Biochemist: The target is a GrdX family protein from an uncultured Gemella species.

Target sequence: MKLITNNPRFLKENFRDIEVEYHEVEYLDILKKVRDYVHENWEVVTHPLYGSVKPNETIYRSVVIRKNTELDVASINLISEAVGTFEKFRKNKEVPQWTDRVKDDFSVIDHDLLLNAIKRIL

Starting binder: HPGRQYRYRLRIYEIKGGKEEKIVRDFILEISPEIFFDIVVDILMDILGSYNEEVLKKFEGEKTREFIRRREEDGAIYIIRLERLN

A model of the two together, with the target as the first chain:
Amino acid sequence: MKLITNNPRFLKENFRDIEVEYHEVEYLDILKKVRDYVHENWEVVTHPLYGSVKPNETIYRSVVIRKNTELDVASINLISEAVGTFEKFRKNKEVPQWTDRVKDDFSVIDHDLLLNAIKRIL
Amino acid sequence: HPGRQYRYRLRIYEIKGGKEEKIVRDFILEISPEIFFDIVVDILMDILGSYNEEVLKKFEGEKTREFIRRREEDGAIYIIRLERLN
Repeated sequence: MKLITNNPRFLKENFRDIEVEYHEVEYLDILKKVRDYVHENWEVVTHPLYGSVKPNETIYRSVVIRKNTELDVASINLISEAVGTFEKFRKNKEVPQWTDRVKDDFSVIDHDLLLNAIKRIL
Repeated sequence: HPGRQYRYRLRIYEIKGGKEEKIVRDFILEISPEIFFDIVVDILMDILGSYNEEVLKKFEGEKTREFIRRREEDGAIYIIRLERLN
């Protein structure tokens, strides 16, 4: 499995069966990378839009994916809807210019939620 | 837009199998009330699979709120403490 993330807090993680793929990119770019993987027969293991913090509020996104032997139609639909939902939120609101402290808070929460999701997977 | 930001503390304690309570979450966050609310919902959904909107809305009018929930899968008890520190 892979964790596709823009959250640097995962750089120190050493998961047994999950490779961390870190990119210093924006939230939408993470969703697009996951979409590219899904078209290469990967499936989405964690929901691409997990959590109640809106796509126009947080700057971090982390998604667990797993290689499959064939195209996963459910994952295509999930990631397509996630991109569409992101674009809808961004059309109406830009991400605020957060202080470094608020950005750090978002990275802490993203990291916590994904660690617990990963523990349930493994 | 976030509006005014406050310093919040979210603490969650777990009591499982008759054992002593242990802290399982302790976050201090400097964020708007709306974003703090969303974060609390995310964490409660992660732990319990549910949340009570009325209980969380009452916190908007208070600097502190404590509530207790039982997870049905295993009977674990959670004590959730929300504080606005400023």

Structural biologist: All structures and binding outcomes here are computational predictions, and none has been measured.

Biochemist: What does S to P at binder position 32 do? This loop serine has no steady contact with the target.

Structural biologist: It is expected to help greatly, and the variant becomes the reference. P32 rests against target W98. Proline's ring suits an aromatic face, and it may also stiffen the turn into the binder's first helix.

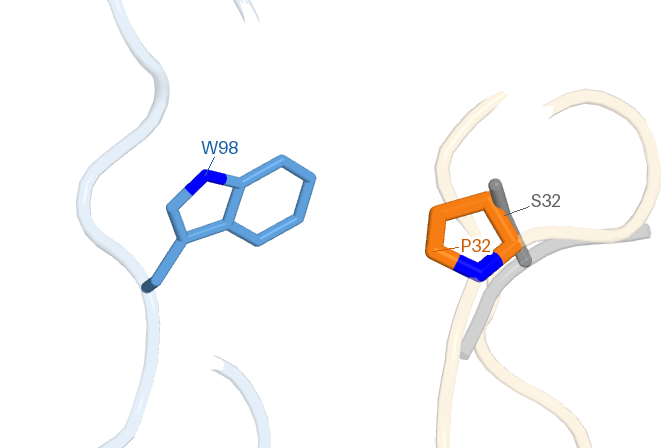
S to P at position 32 near target W98, with the old side chain gray, the new one orange and target residues blue. These views use one predicted model apiece and draw its polar contacts as dashes; a bond that most other predictions lack is treated as absent in the text.

Biochemist: Take F to Y at position 27 with I to M at 35. Binder F27, on the second strand, touches target V108, I109 and D112; I35, in the first helix, meets target E57, W98 and F106.

Structural biologist: The pair is expected to hurt badly, and no reliable bound arrangement emerges. An added hydroxyl or a more flexible chain could disturb these largely nonpolar contacts, but I can't separate the two.

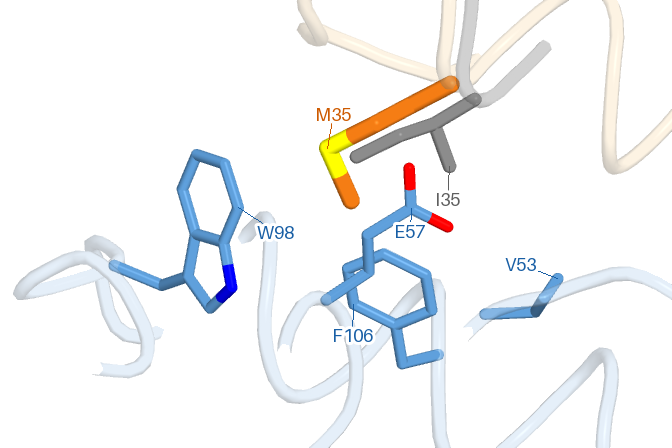
I to M at position 35, with target V53, E57, W98 and F106.

Biochemist: And I to Q at position 28, whose backbone hydrogen-bonds to target R101?

Structural biologist: Predicted binding hardly changes, so the reference stays. Q28 keeps that bond, which probably depends little on the side chain.

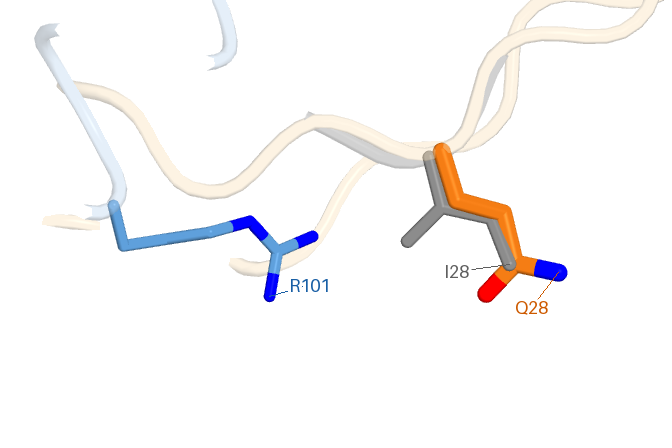
I to Q at position 28, with target R101.

Biochemist: How about D to S at position 42? This helix aspartate lies against target G51, S52 and L113, hydrogen-bonding to S52's side chain and backbone.

Structural biologist: That is expected to help, and it carries forward. Binder S42 only grazes target S52, V53 and L113, while binder I31 gains contact with target V102, and binder D46 with target Y50 and L113. A small shift in seating may offset the lost bonds.

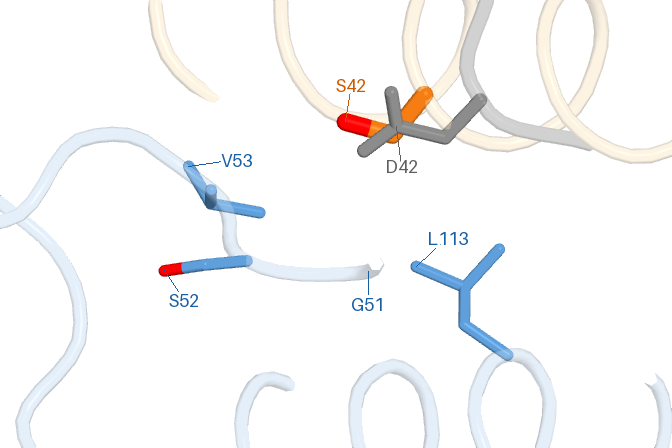
D to S at position 42, with target G51, S52, V53 and L113.

Biochemist: Consider Q to R at position 5, F to W at 27, L to K at 29 and E to D at 30. Loop residue Q5 brushes target T99 and V102. Along the strand, F27 covers target V108, I109 and D112, L29 meets D105 and I109, and E30 salt-bridges R101 and bonds through its backbone to D105.

Structural biologist: Together they are expected to hurt severely, leaving no credible complex. Extra bulk at 27 or a charge beside target I109 might spoil the fit, though no replacement is isolated.

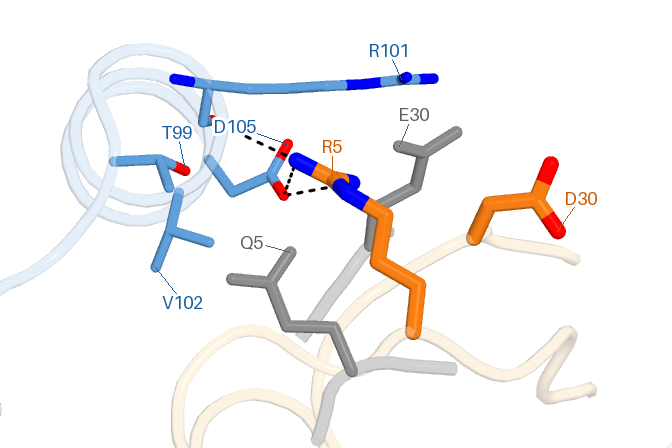
Q to R at position 5 and E to D at 30, with target T99, R101, V102 and D105.

Biochemist: What about F to Q at position 27, I to V at 35, S to R at 42 and I to V at 43? F27 and I35 cover their nonpolar patches, while S42 and I43 lightly touch target L113 and its neighbors.

Structural biologist: Expect these to hurt greatly; the binder's placement becomes uncertain. Three replacements remove nonpolar surface and arginine could crowd the target loop, so there are several plausible causes.

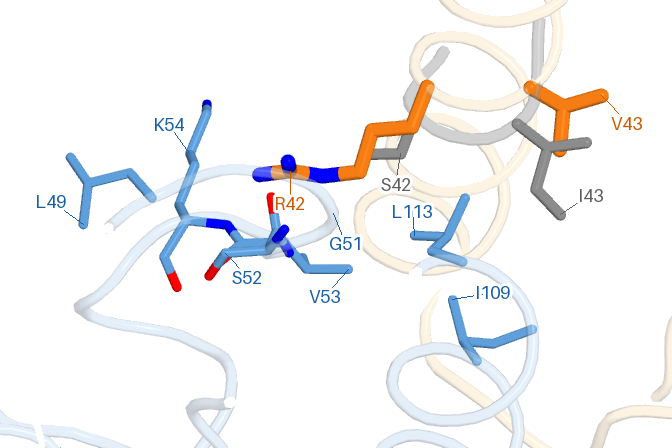
S to R at position 42 and I to V at 43, overlaid on the reference pose, with target L49, G51, S52, V53, K54, I109 and L113.

Biochemist: Then D to S at position 46? This helix aspartate hydrogen-bonds to target Y50, touches L113 and salt-bridges R120.

Structural biologist: It is expected to hurt, so D46 stays. Serine hydrogen-bonds to target Y50 and N116, with backbone bonds to N116 and R120. In this setting, those apparently don't make up for the lost charge pair.

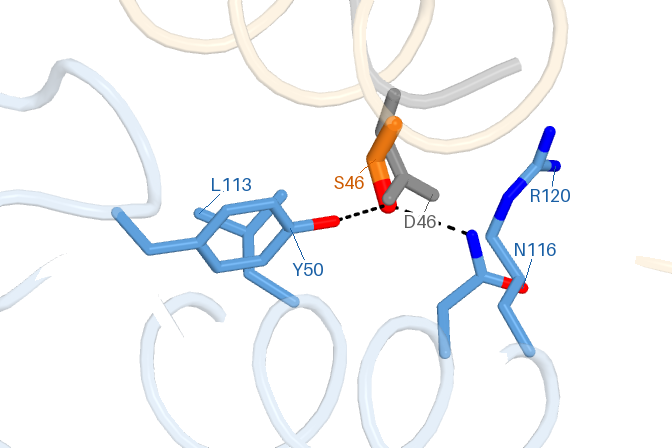
D to S at position 46, with target Y50, L113, N116 and R120.

Biochemist: Suppose we combine Q to L at position 5 with I to V at 47. Q5 skims target T99 and V102, and I47, in the helix, has no lasting contact.

Structural biologist: This variant is expected to help and becomes the reference. Binder L5 settles against target V102, a natural nonpolar pairing, while V47 stays out of contact. That suggests leucine matters more, without establishing it.

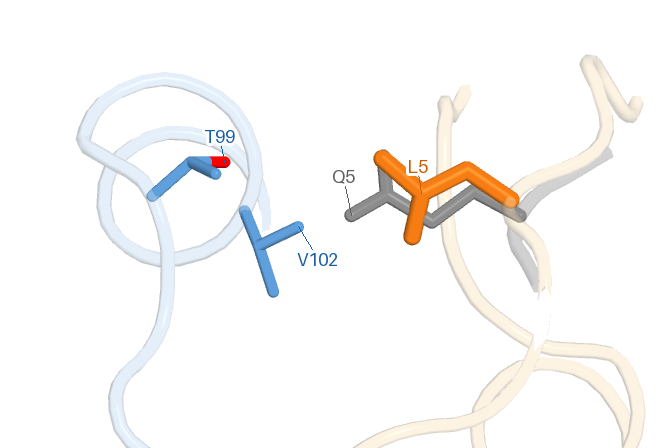
Q to L at position 5, with target T99 and V102.

Biochemist: How do P to S at position 2, R to W at 7, D to H at 38 and V to T at 41 fare? Loop residue P2 touches target P96 and W98. Helix residue D38 salt-bridges target K54 but sits near the like-charged E57. R7 and V41 have no steady partners.

Structural biologist: They are expected to hurt, and none is kept. Binder S2 retains its contacts, W7 reaches target R101, H38 hydrogen-bonds to target E57, and T41 meets target S52. However, the salt bridges from binder positions 38 and 30 disappear, perhaps outweighing those gains.

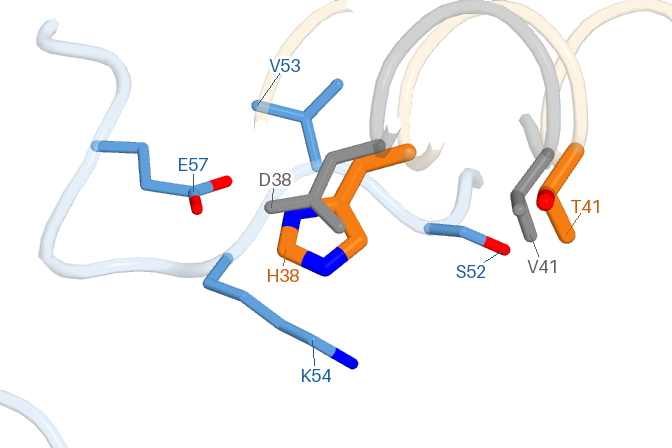
D to H at position 38 and V to T at 41, with target S52, V53, K54 and E57.

Biochemist: Take I to T at position 28, I to F at 31, S to D at 42 and D to S at 46. On the strand, I28 grazes target R101 and D105, and I31 grazes V102 and D105. S42 skims the target's G51 loop and L113, while D46 holds target Y50, L113 and R120 but lies near the acidic D112.

Structural biologist: The combination is expected to help, and all four carry forward. Binder F31 spreads over target V102, D105 and F106, and T28's backbone bonds to target R101. D42 restores the bonds to target S52, and S46 bonds to target N116 and R120. Binder E34 takes over the bridge to target K54. The larger aromatic contact may contribute, but can't take sole credit. The replacements at 42 and 46 both run against the earlier single results, so context seems to matter.

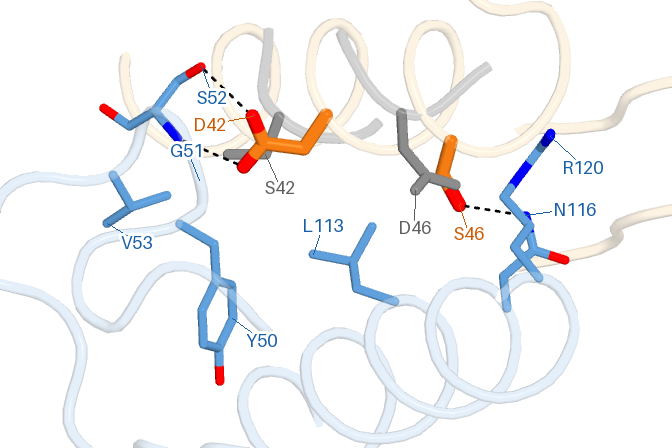
S to D at position 42 and D to S at 46, with target Y50, G51, S52, V53, L113, N116 and R120.

Biochemist: And I to H at position 35 with V to N at 41? I35 now nestles among target V53, E57, W98 and F106; V41 just brushes target S52.

Structural biologist: The pair is expected to hurt. Binder H35 hydrogen-bonds to target E57 and keeps W98 but loses V53 and F106, while N41 stays peripheral. Binder E34's salt bridge also goes. A polar ring probably fills this greasy spot less well.

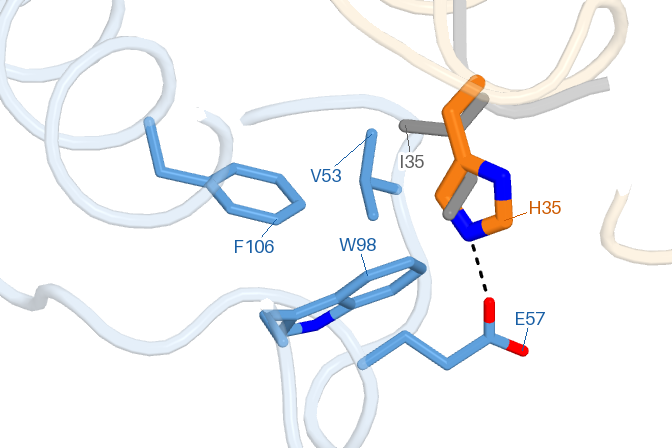
I to H at position 35, with target V53, E57, W98 and F106.

Biochemist: What of L to A at position 29 and S to A at 46? L29 touches target D105 and I109; S46 bonds to target N116 and R120.

Structural biologist: They are expected to hurt substantially. Binder A29 no longer reaches target I109, and A46 keeps its backbone bonds but loses the side-chain bond to target N116. Binder L5 and I43 lose contacts too, so either truncation may loosen the wider interface.

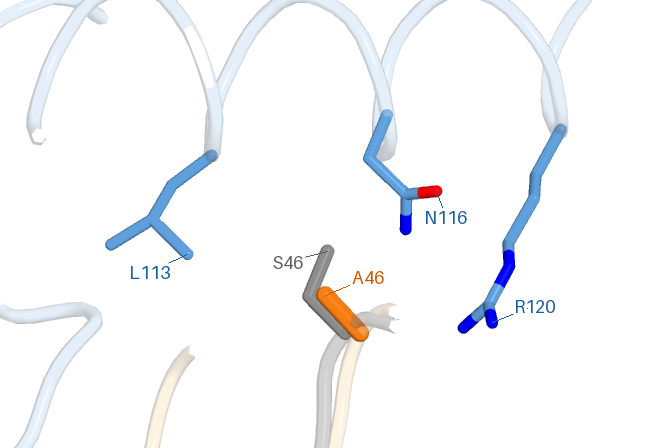
S to A at position 46, with target L113, N116 and R120.

Biochemist: How about I to L at position 39, a helix residue against target I109?

Structural biologist: It is expected to make little difference, so I39 stays. Leucine keeps target I109 and adds V53, suggesting that either nonpolar shape fits.

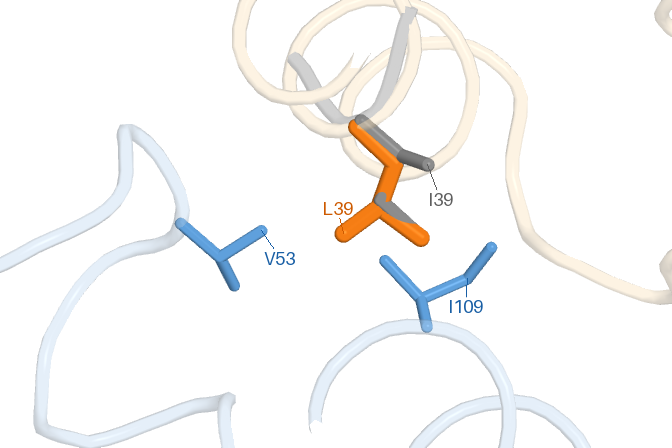
I to L at position 39, with target V53 and I109.

Biochemist: And V to Q at position 47, now in slight contact with target N116 and R120?

Structural biologist: Predicted binding stays about level, and V47 is retained. Glutamine only brushes target R120. Binder S46 loses its bonds to target N116 without an evident cost, which the contacts don't explain.

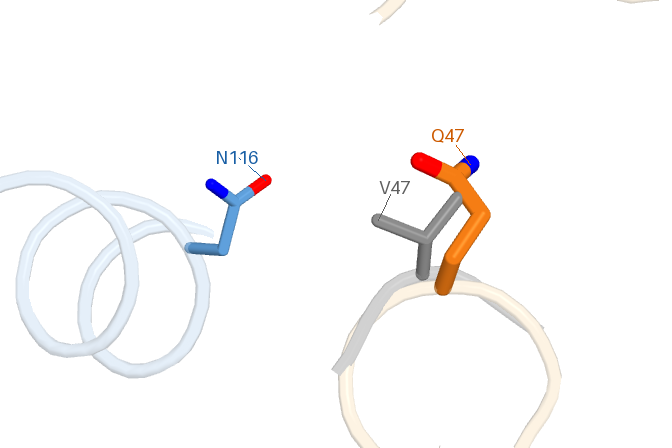
V to Q at position 47, with target N116.

Biochemist: Consider P to M at position 2, F to L at 31, I to D at 35 and D to L at 42. P2 touches target P96 and W98, F31 and I35 share target F106, and D42 bonds to target S52.

Structural biologist: These are expected to hurt heavily, with no dependable binding geometry. Aspartate at 35 would put a charge among nonpolar groups and near target E57, and leucine at 42 has no hydrogen-bonding side chain. Any of the four could contribute.

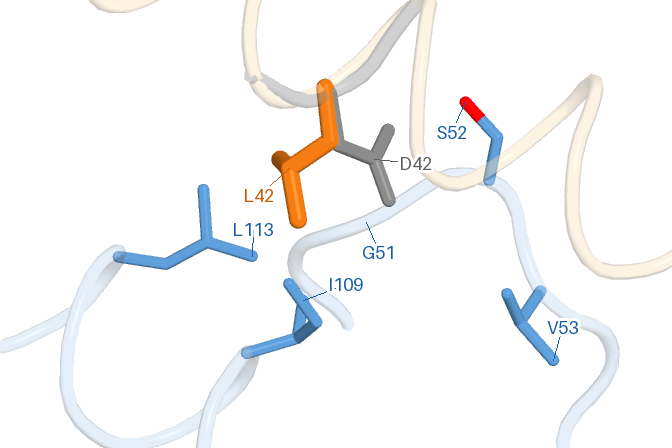
D to L at position 42, overlaid on the reference pose, with target G51, S52, V53, I109 and L113.

Biochemist: What about E to I at position 30 with I to M at 35? E30 touches target R101 and makes a backbone bond to D105; I35 meets target V53, E57, W98 and F106.

Structural biologist: A large loss is expected, and the model finds no convincing complex. Methionine at 35 again accompanies a poor result, but never appears alone. Removing an acid beside target R101 could also hurt.

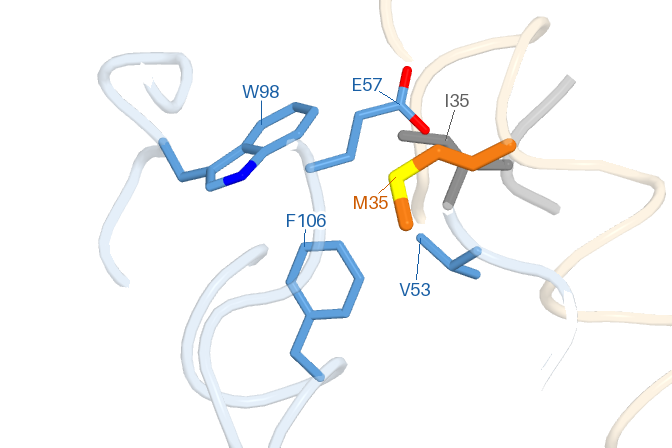
I to M at position 35, overlaid on the reference pose, with target V53, E57, W98 and F106.

Biochemist: And F to N at position 27, where the ring covers target V108, I109 and D112?

Structural biologist: That alone is expected to hurt greatly. Asparagine makes no steady contact, and binder L29 also loses target I109. The ring probably anchors this strand, consistent with the poor results of every variant that replaces it.

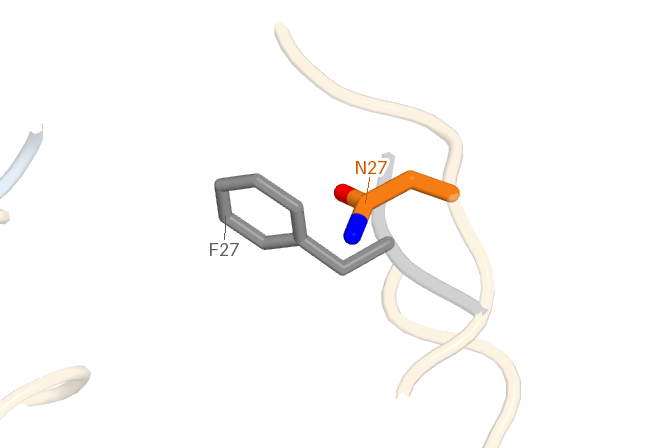
F to N at position 27, with the old binder overlaid on the new pose and no target residue close enough to draw.

Biochemist: Which design is best overall?

Structural biologist: The current reference, predicted to bind far better than the start. It carries L5, T28, F31, P32, S46 and V47, with position 42 back to aspartate.

Final binder: HPGRLYRYRLRIYEIKGGKEEKIVRDFTLEFPPEIFFDIVVDILMSVLGSYNEEVLKKFEGEKTREFIRRREEDGAIYIIRLERLN

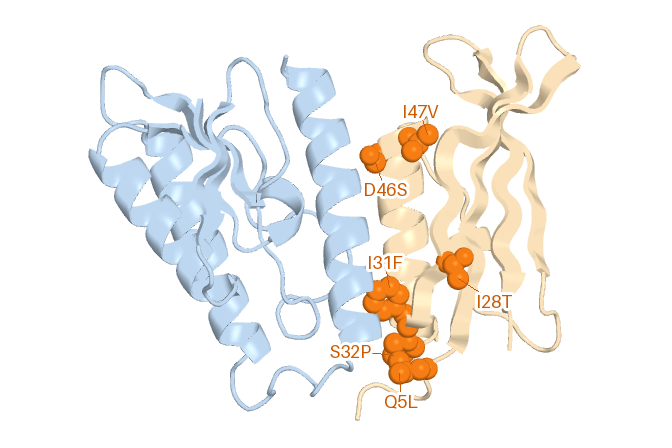
The final complex, with the target pale blue, the binder pale orange and side chains that differ from the start as orange spheres.

Biochemist: So what does this target want from a binder?

Structural biologist: The predictions favor nonpolar coverage of its helix: binder F27 on target V108 and I109, L29 and either isoleucine or leucine at 39 on I109, and L5 and F31 on V102. They also favor binder P32 against target W98, and I35 between W98 and F106. Single replacements support F27 and P32 most directly.

Around that core, the best design pairs binder R25 with target D112 and binder E34 with target K54, and makes backbone bonds from positions 28 and 30. At 42 and 46, aspartate or serine can serve, depending on context, while 28 and 47 tolerate polar replacements. The predictions argue against replacing F27 and, less directly, against shrinking L29 or putting polar, charged or more flexible side chains at 35.